This is the target, an HMA domain-containing protein from Bacteroidota: MKRLLIFSGIILSSIGAFAQSNDIATIKDTVDGNCEMCKKRIEEAAFIKGVKRAEWNVDTHVLTVIYRPSKTDETSILQHVAKAGHSSPKVMATEADYKKLPECCQYKTNSCSH
This is the starting binder, a 75-residue minibinder: EEEVREFFEEFLNEVVSEVVERRIERRKRELGAEELSEKELEDIYEDIFYENRPIFFERMEERGLPREAVYELFQ

Predicted structure:
Amino acid sequence: MKRLLIFSGIILSSIGAFAQSNDIATIKDTVDGNCEMCKKRIEEAAFIKGVKRAEWNVDTHVLTVIYRPSKTDETSILQHVAKAGHSSPKVMATEADYKKLPECCQYKTNSCSH
Amino acid sequence: EEEVREFFEEFLNEVVSEVVERRIERRKRELGAEELSEKELEDIYEDIFYENRPIFFERMEERGLPREAVYELFQ
């Protein structure tokens, strides 16, 4: 209906407008994990408001995040990753959060790489 | 690219539409406004996306959309 077209028109314009940013920083930190499923979990957890891109390398365990310092910071990003059960040297996951990981993602006891 | 934007519009209109409507009405009350600006609407849509990331990514995967496509939404 016509009322729902507001979403369509606004979203198209808004996506284009979001592409303009002067406030960009990059972090690279090691994040514990063992496989491609961990990659999904880590990247989703890191992708909070203010984050433009998050990539975790399965081989190196390095999480690279491109973000806007005006909206978020490294500690907040890593805290969300730790909440998902994935520790970093700067922010450790609690045992409770770690144990909520799927079995194959419990990197302290399992190897689910490939 | 265009596929993920269409998917996001579908998500806002069909999956989280009640949340979107409630947030718009709440923001109107907070600002004392009858209509929200485009920027205010964009902020609401962005907040709702980030709050519902697990569902959004799950639905992207079900549709066969690559996860990396999400980066086109918020550049």
């Amino acid at each position: 209906m016509k009322r729902l077209l507001i979403f369509s028109g606004i979203i198209l314009s808004s996506i284009g407008a979001f592409a303009q940013s002067n406030d960009i920083a990059t972090i690279k930190d090691t994040v514990d994990g063992n496989c491609e499923m961990c990659k999904k979990r880590i990247e989703e957890a890191a992708f909070i408001k203010g984050v433009k891109r998050a990539e975790w390398n399965v081989d190196t365990h390095v999480l690279t995040v491109i973000y806007r310092p005006s909206k978020t910071d490294e500690t907040s990003i890593l805290q969300h990753v730790a909440k998902a059960g994935h520790s970093s040297p700067k922010v450790m996951a609690t045992e409770a959060d770690y144990k909520k990981l799927p079995e194959c993602c419990q990197y302290k006891t399992n190897s689910c790489s490939h | 690219e265009e596929e993920v934007r269409e998917f996001f519009e579908e998500f806002l209109n069909e999956v989280v539409s009640e949340v979107v409507e409630r947030r718009i009405e709440r923001r109107k009350r907070e600002l004392g406004a009858e209509e929200l600006s485009e920027k205010e609407l964009e902020d609401i849509y962005e907040d709702i996306f980030y709050e519902n990331r697990p569902i959004f990514f799950e639905r992207m995967e079900e549709r066969g959309l690559p996860r990396e496509a999400v980066y086109e939404l918020f550049q």

None of the binders described here was made or tested; their structures and their effects on binding are all computed.

HMA domains are small folds best known for binding metal ions through a pair of cysteines. In the starting model, the binder sat against a different kind of surface, centered on the target's F47. That ring is in a loop, with K40 and E44 on the helix before it and K52, R53 and A54 on the strand after it. The loop also carries I48 and K49, and K71 lies in another loop nearby.

The binder's second and third helices made the contacts. From helix 2, F49, Y50, R53 and F57 packed around the target's F47, while E46, D47 and E61 formed salt bridges with its K71, K49 and K40. Y50 and R53 also hydrogen-bonded to the target's backbone, at V51 and F47. From helix 3, V70 and Y71 closed over F47 from their own positions, Y71 hydrogen-bonded to the backbone of A54, and R67 paired with E44. At the binder's end, the backbone of Q75 hydrogen-bonded to K52.

Each round below changed the best design so far, and a swap was kept only if the modelled interaction improved.

Round 1: E72→S

The first swap replaced a helix 3 glutamate with serine, and predicted binding hardly moved, so E72 stayed. The glutamate had made no lasting contact with the target, and the serine only grazed G16. Elsewhere in the model, the binder's R5, F8 and L41 picked up contacts with the target's L12, F18 and I10, while E46 lost its salt bridge with K71. These changes may roughly have offset one another.

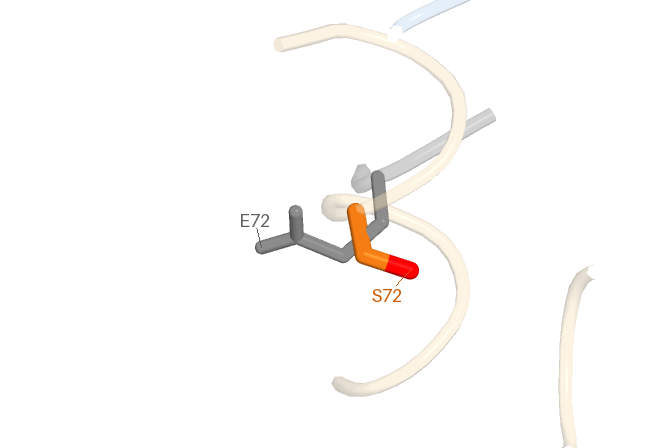
E72→S in close-up, with the old side chain in gray and the new one in orange; no target residue is close enough to be drawn. In every panel, a dashed line is a polar contact in that particular model; the text follows the consensus of the predictions, so the two can differ.

Round 2: F49→E

Here a helix 2 phenylalanine became glutamate. The swap was predicted to diminish binding, and F49 was retained. F49 had packed against the target's F47. The model of the variant was too uncertain to show what the glutamate did, but a charged side chain is probably a poor partner for an aromatic ring.

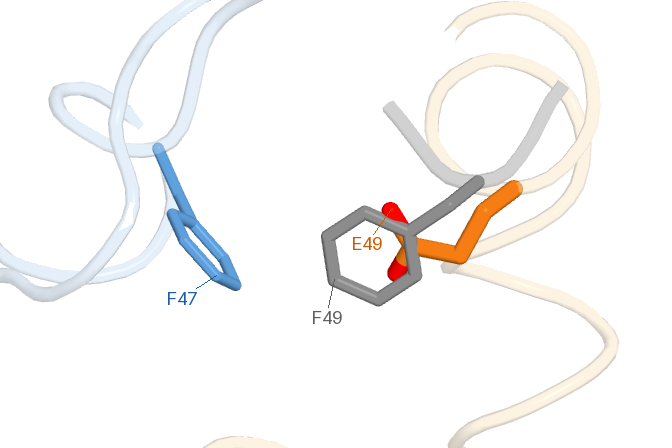
F49→E beside the target's F47.

Round 3: E46→Y + Y50→W

Two helix 2 positions changed together, and the modelled interaction got weaker, so neither swap was carried forward. E46 had held a salt bridge with K71. Y50 had packed on F47, I48 and K49 and hydrogen-bonded to the backbone of V51. No reliable arrangement emerged for the new pair. Losing the negative charge opposite K71 probably hurt, but the effect of tryptophan at 50 can't be separated from it.

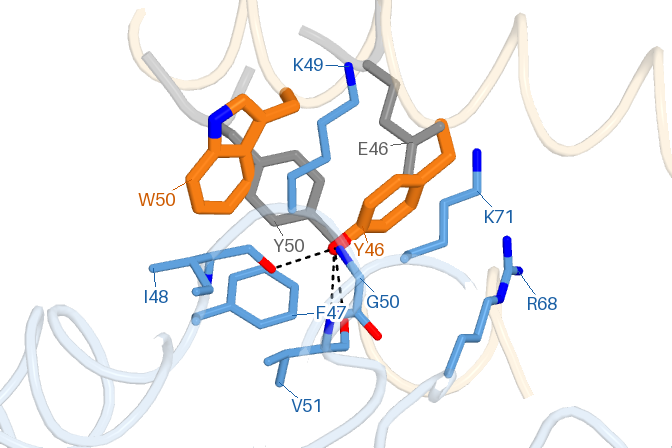
E46→Y and Y50→W, with the target's F47, I48, K49, G50, V51, R68 and K71.

Round 4: P54→D

Aspartate took the place of a proline in helix 2. The prediction was essentially unchanged, and the proline stayed. Neither residue made a steady contact with the target, which fits the flat result.

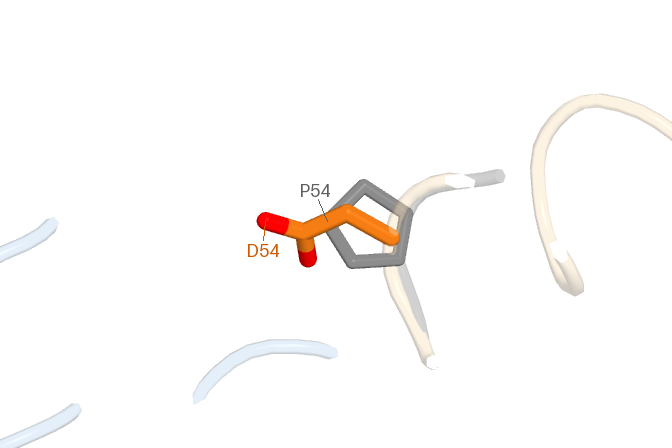
P54→D in close-up; no target residue is close enough to be drawn.

Round 5: R53→D

Next door, an arginine was exchanged for aspartate, which reversed the charge. The result was a predicted loss, and R53 remained. The arginine had packed on F47 and I48 and hydrogen-bonded to the backbone of F47. The variant's pose couldn't be trusted in detail, but aspartate is much shorter, and its negative charge would sit poorly near the target's E44.

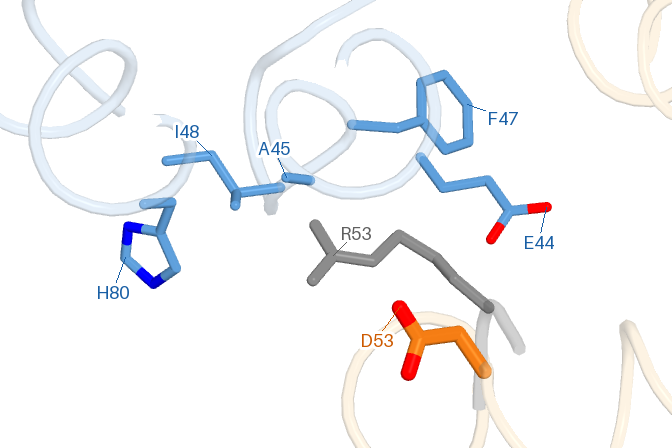
R53→D, with the target's E44, A45, F47, I48 and H80.

Round 6: F57→Y

This swap added a single hydroxyl to a helix 2 phenylalanine, and it was predicted to weaken binding. The best design so far kept F57, which packed on the target's E44 and F47. The tyrosine's own contacts couldn't be read with confidence. One possible reason is that the added polar group fitted badly in a contact made largely by the ring.

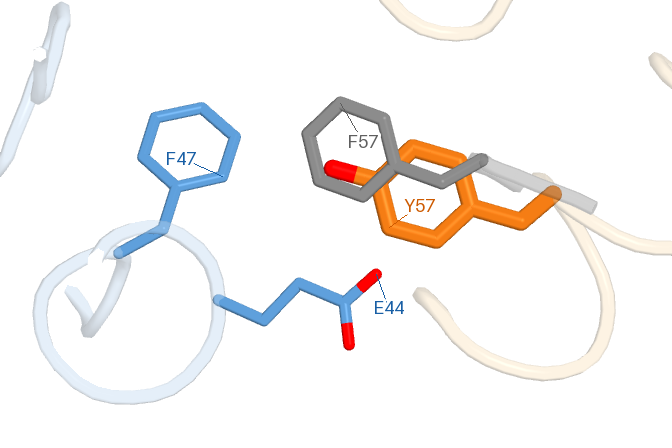
F57→Y beside the target's E44 and F47.

Round 7: Y71→R

On helix 3, a tyrosine gave way to arginine. Predicted binding fell, and Y71 was kept. The tyrosine had packed on F47 and R53 and hydrogen-bonded to the backbone of A54. The model gave no dependable view of the replacement, but a positive charge beside the target's R53 and K52 would probably be repelled.

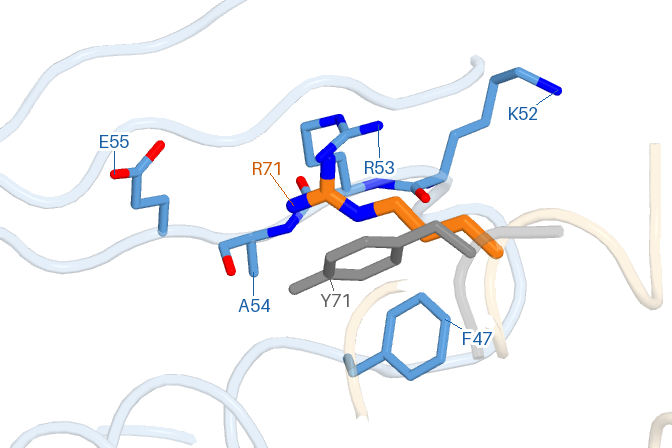
Y71→R laid onto the earlier design's pose, with the target's F47, K52, R53, A54 and E55.

Round 8: E38→D

A glutamate near the start of helix 2 was shortened to aspartate, keeping its charge. The forecast was level with the best design so far, and E38 stayed. It had no steady contact with the target at this stage, so there was little to lose. The aspartate's own position was uncertain.

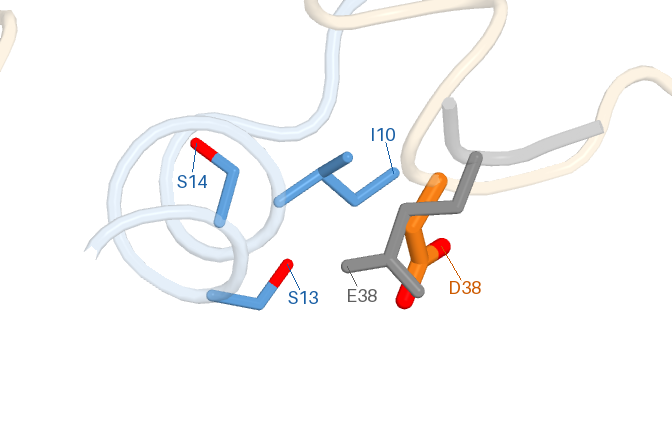
E38→D, with the target's I10, S13 and S14.

Round 9: Y50→F

Position 50 came up again, this time alone, with tyrosine becoming phenylalanine. The modelled interaction got stronger, and F50 was carried forward. The ring still packed on F47, I48 and K49, though the hydrogen bond to the backbone of V51 was gone and the whole pose shifted. Perhaps burying the hydroxyl had cost more than its hydrogen bond returned.

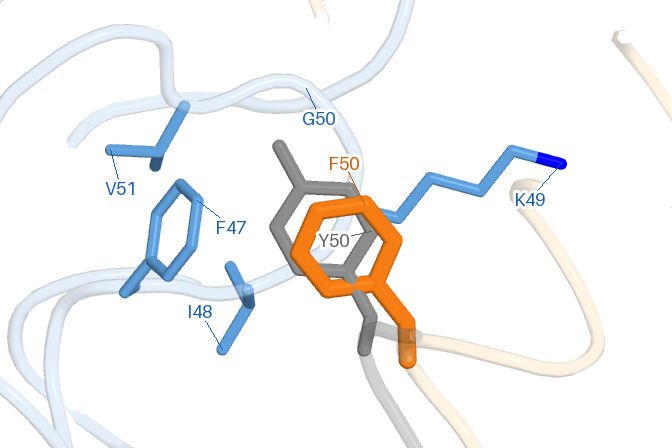
Y50→F, with the target's F47, I48, K49, G50 and V51.

Round 10: E46→D

With F50 in place, E46 was cut back to aspartate. This was predicted to diminish binding, so the glutamate was retained. E46 had been packing on K49 as well as pairing with K71, and D46 did neither steadily. The model did gain a salt bridge from the binder's D43 to K49 and packing of F74 on F47, but these didn't make up the difference. Aspartate keeps the charge, so its shorter reach is the likely problem.

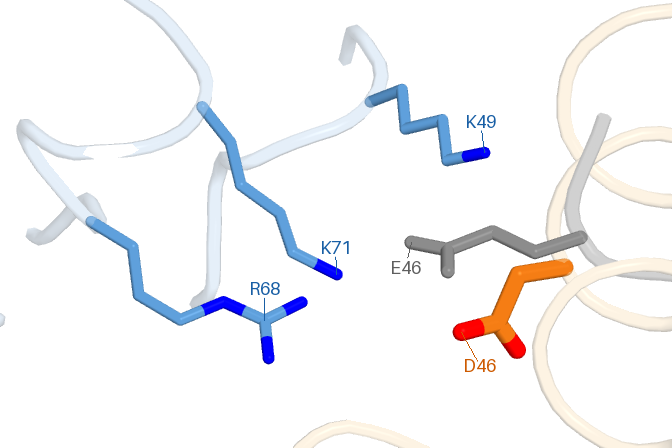
E46→D, with the target's K49, R68 and K71.

Round 11: R53→K

Position 53 returned with a milder change, arginine to lysine. It brought a predicted gain, and K53 joined F50 in the best design so far. By now the arginine was hydrogen-bonding to the backbone of both E44 and F47 while packing on F47. The lysine kept both hydrogen bonds and the positive charge but lost the packing. The contacts don't show why it came out ahead of arginine.

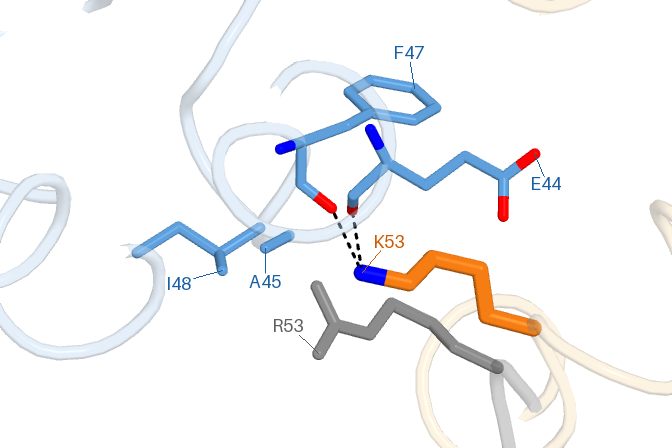
R53→K, with the target's E44, A45, F47 and I48.

Round 12: L41→I

One aliphatic side chain replaced another when leucine 41, in helix 2, became isoleucine. Predicted binding dropped, and the leucine stayed. L41 had packed on the target's I10, a contact the isoleucine didn't hold. The binder's R67 also lost its salt bridge with E43 and ended up close to K40, which has the same charge, while D43 gained a salt bridge with K49. Isoleucine is as greasy as leucine, so its different shape may be what cost the contact.

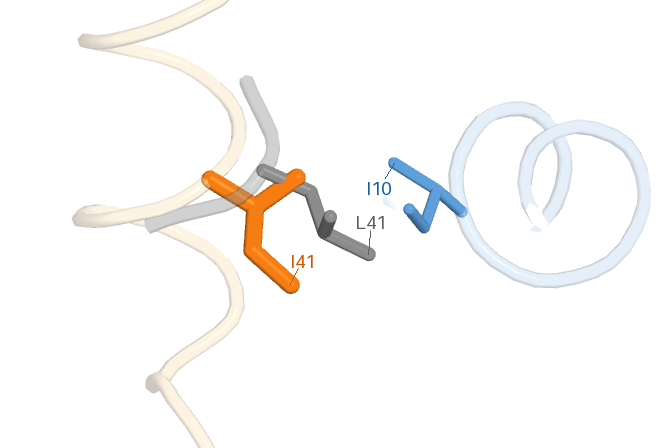
L41→I beside the target's I10.

Round 13: F50→E + R67→Y

This pair put a charge at position 50 and removed one at position 67. The modelled interaction weakened, and both swaps were dropped. E50 still packed on I48 and K49 and hydrogen-bonded to the backbone of K49, but it lost F47. R67 had packed on K40 and formed salt bridges with E43 and E44; Y67 packed on all three and hydrogen-bonded to E43. Nearby, F57 came away from F47, and the binder's E68 moved close to E43, another negative charge. The loss of greasy contact with F47 may have mattered, but the two swaps can't be judged apart.

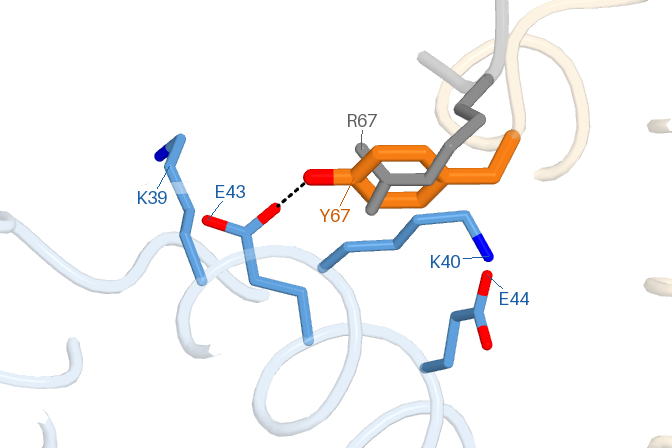
R67→Y, with the target's K39, K40, E43 and E44.

Round 14: E1→S

The binder's first residue, in a loop, went from glutamate to serine. This was predicted to boost binding, and S1 was kept. Neither residue touched the target steadily. The pose shifted, but the contacts offer no clear reason for the gain.

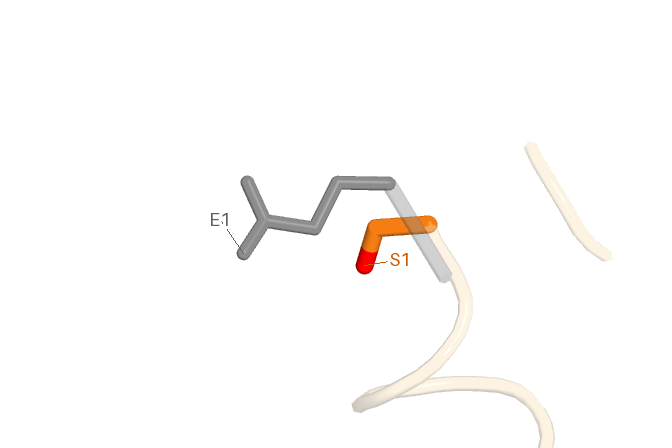
E1→S in close-up; no target residue is close enough to be drawn.

Round 15: V70→G

Glycine replaced a helix 3 valine, removing its side chain. A large predicted loss followed, and V70 remained. The valine had packed on F47, which the glycine scarcely reached. As the pose shifted, F57 lost E44, and Y71 lost both its packing on R53 and its hydrogen bond to the backbone of A54. A new salt bridge between D43 and K49 was no remedy. Without a side chain to fill the space against F47, the neighboring contacts probably became harder to hold.

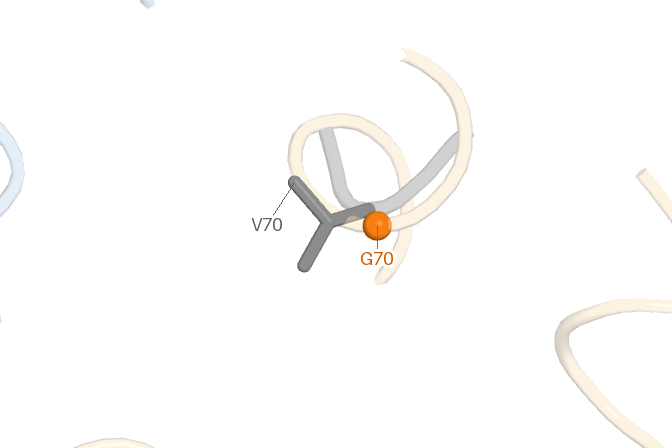
V70→G, with the old binder laid onto the new pose; no target residue is close enough to be drawn.

Round 16: E3→D + V19→I

Two helix 1 residues changed together, each to a close relative. The pair earned a predicted gain, and both D3 and I19 were carried forward. None of the four side chains made a steady contact with the target, so the interface doesn't explain the improvement, and neither swap can be credited on its own.

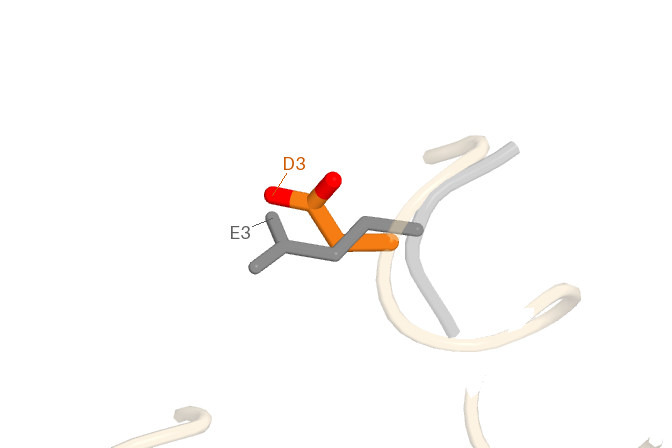
E3→D, with the old binder laid onto the new pose; no target residue is close enough to be drawn.

Round 17: F49→W

Position 49 was revisited with a larger aromatic, tryptophan. Binding was predicted to suffer, and F49 stayed. W49 still packed on F47, but the pose shifted, F57 lost its own contact with F47, and Y71 lost K52. The bulkier ring may have crowded its neighbors.

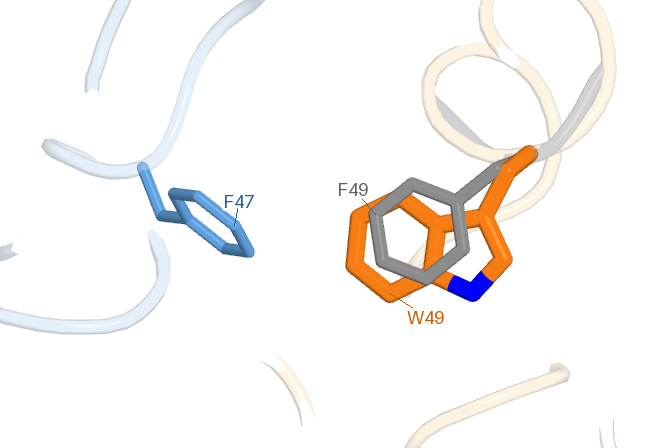
F49→W beside the target's F47.

The best design overall was therefore the one from round 16, with E1→S, E3→D, V19→I, Y50→F and R53→K. Its modelled interaction was far stronger than the starting design's, and its predicted interface was confident.

The final binder: SEDVREFFEEFLNEVVSEIVERRIERRKRELGAEELSEKELEDIYEDIFFENKPIFFERMEERGLPREAVYELFQ

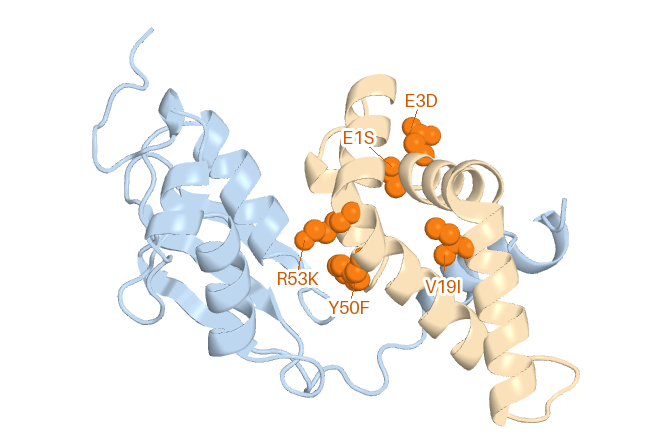
The whole final complex, with the target in pale blue, the binder in pale orange, and the side chains that differ from the start shown as orange spheres.

What this target wants from a binder

The predictions favor a close-fitting greasy cluster around the target's F47. In the final model, F49, F50, F57, V70 and Y71 all packed there. Position 49 favored phenylalanine over both glutamate and tryptophan, so size seems to matter as well as greasiness. Position 50 did better with phenylalanine than with tyrosine; tryptophan and glutamate there appeared only in losing pairs, so the case against them is weaker. Position 57 favored phenylalanine over tyrosine, and position 71 tyrosine over arginine. Position 70 needs a real side chain, since glycine brought the heaviest predicted loss.

Around that cluster, charges should be matched. Position 46 favors glutamate, long enough to pack on K49 and pair with K71; aspartate fell short. Position 53 favors a long, positively charged side chain that can hydrogen-bond to the backbone of E44 and F47, with lysine ahead of arginine and aspartate a poor choice. D47 and E61 paired with K49 and K40, and R67 with E43, but the first two were never varied, and R67 was changed only alongside position 50.

The target's first helix offers a second greasy patch. In the final model, F8 packed on I11, L12 on I6, and Y45 on both I6 and I10. Those three positions weren't tested, though leucine was favored over isoleucine at nearby position 41.

Away from the interface, the advice is looser. Swaps at 38, 54 and 72 changed little, while those at 1 and at 3 and 19 together helped for reasons the contacts don't reveal. Positions that don't touch the target can still be worth trying, but the predictions give no rule for choosing among them.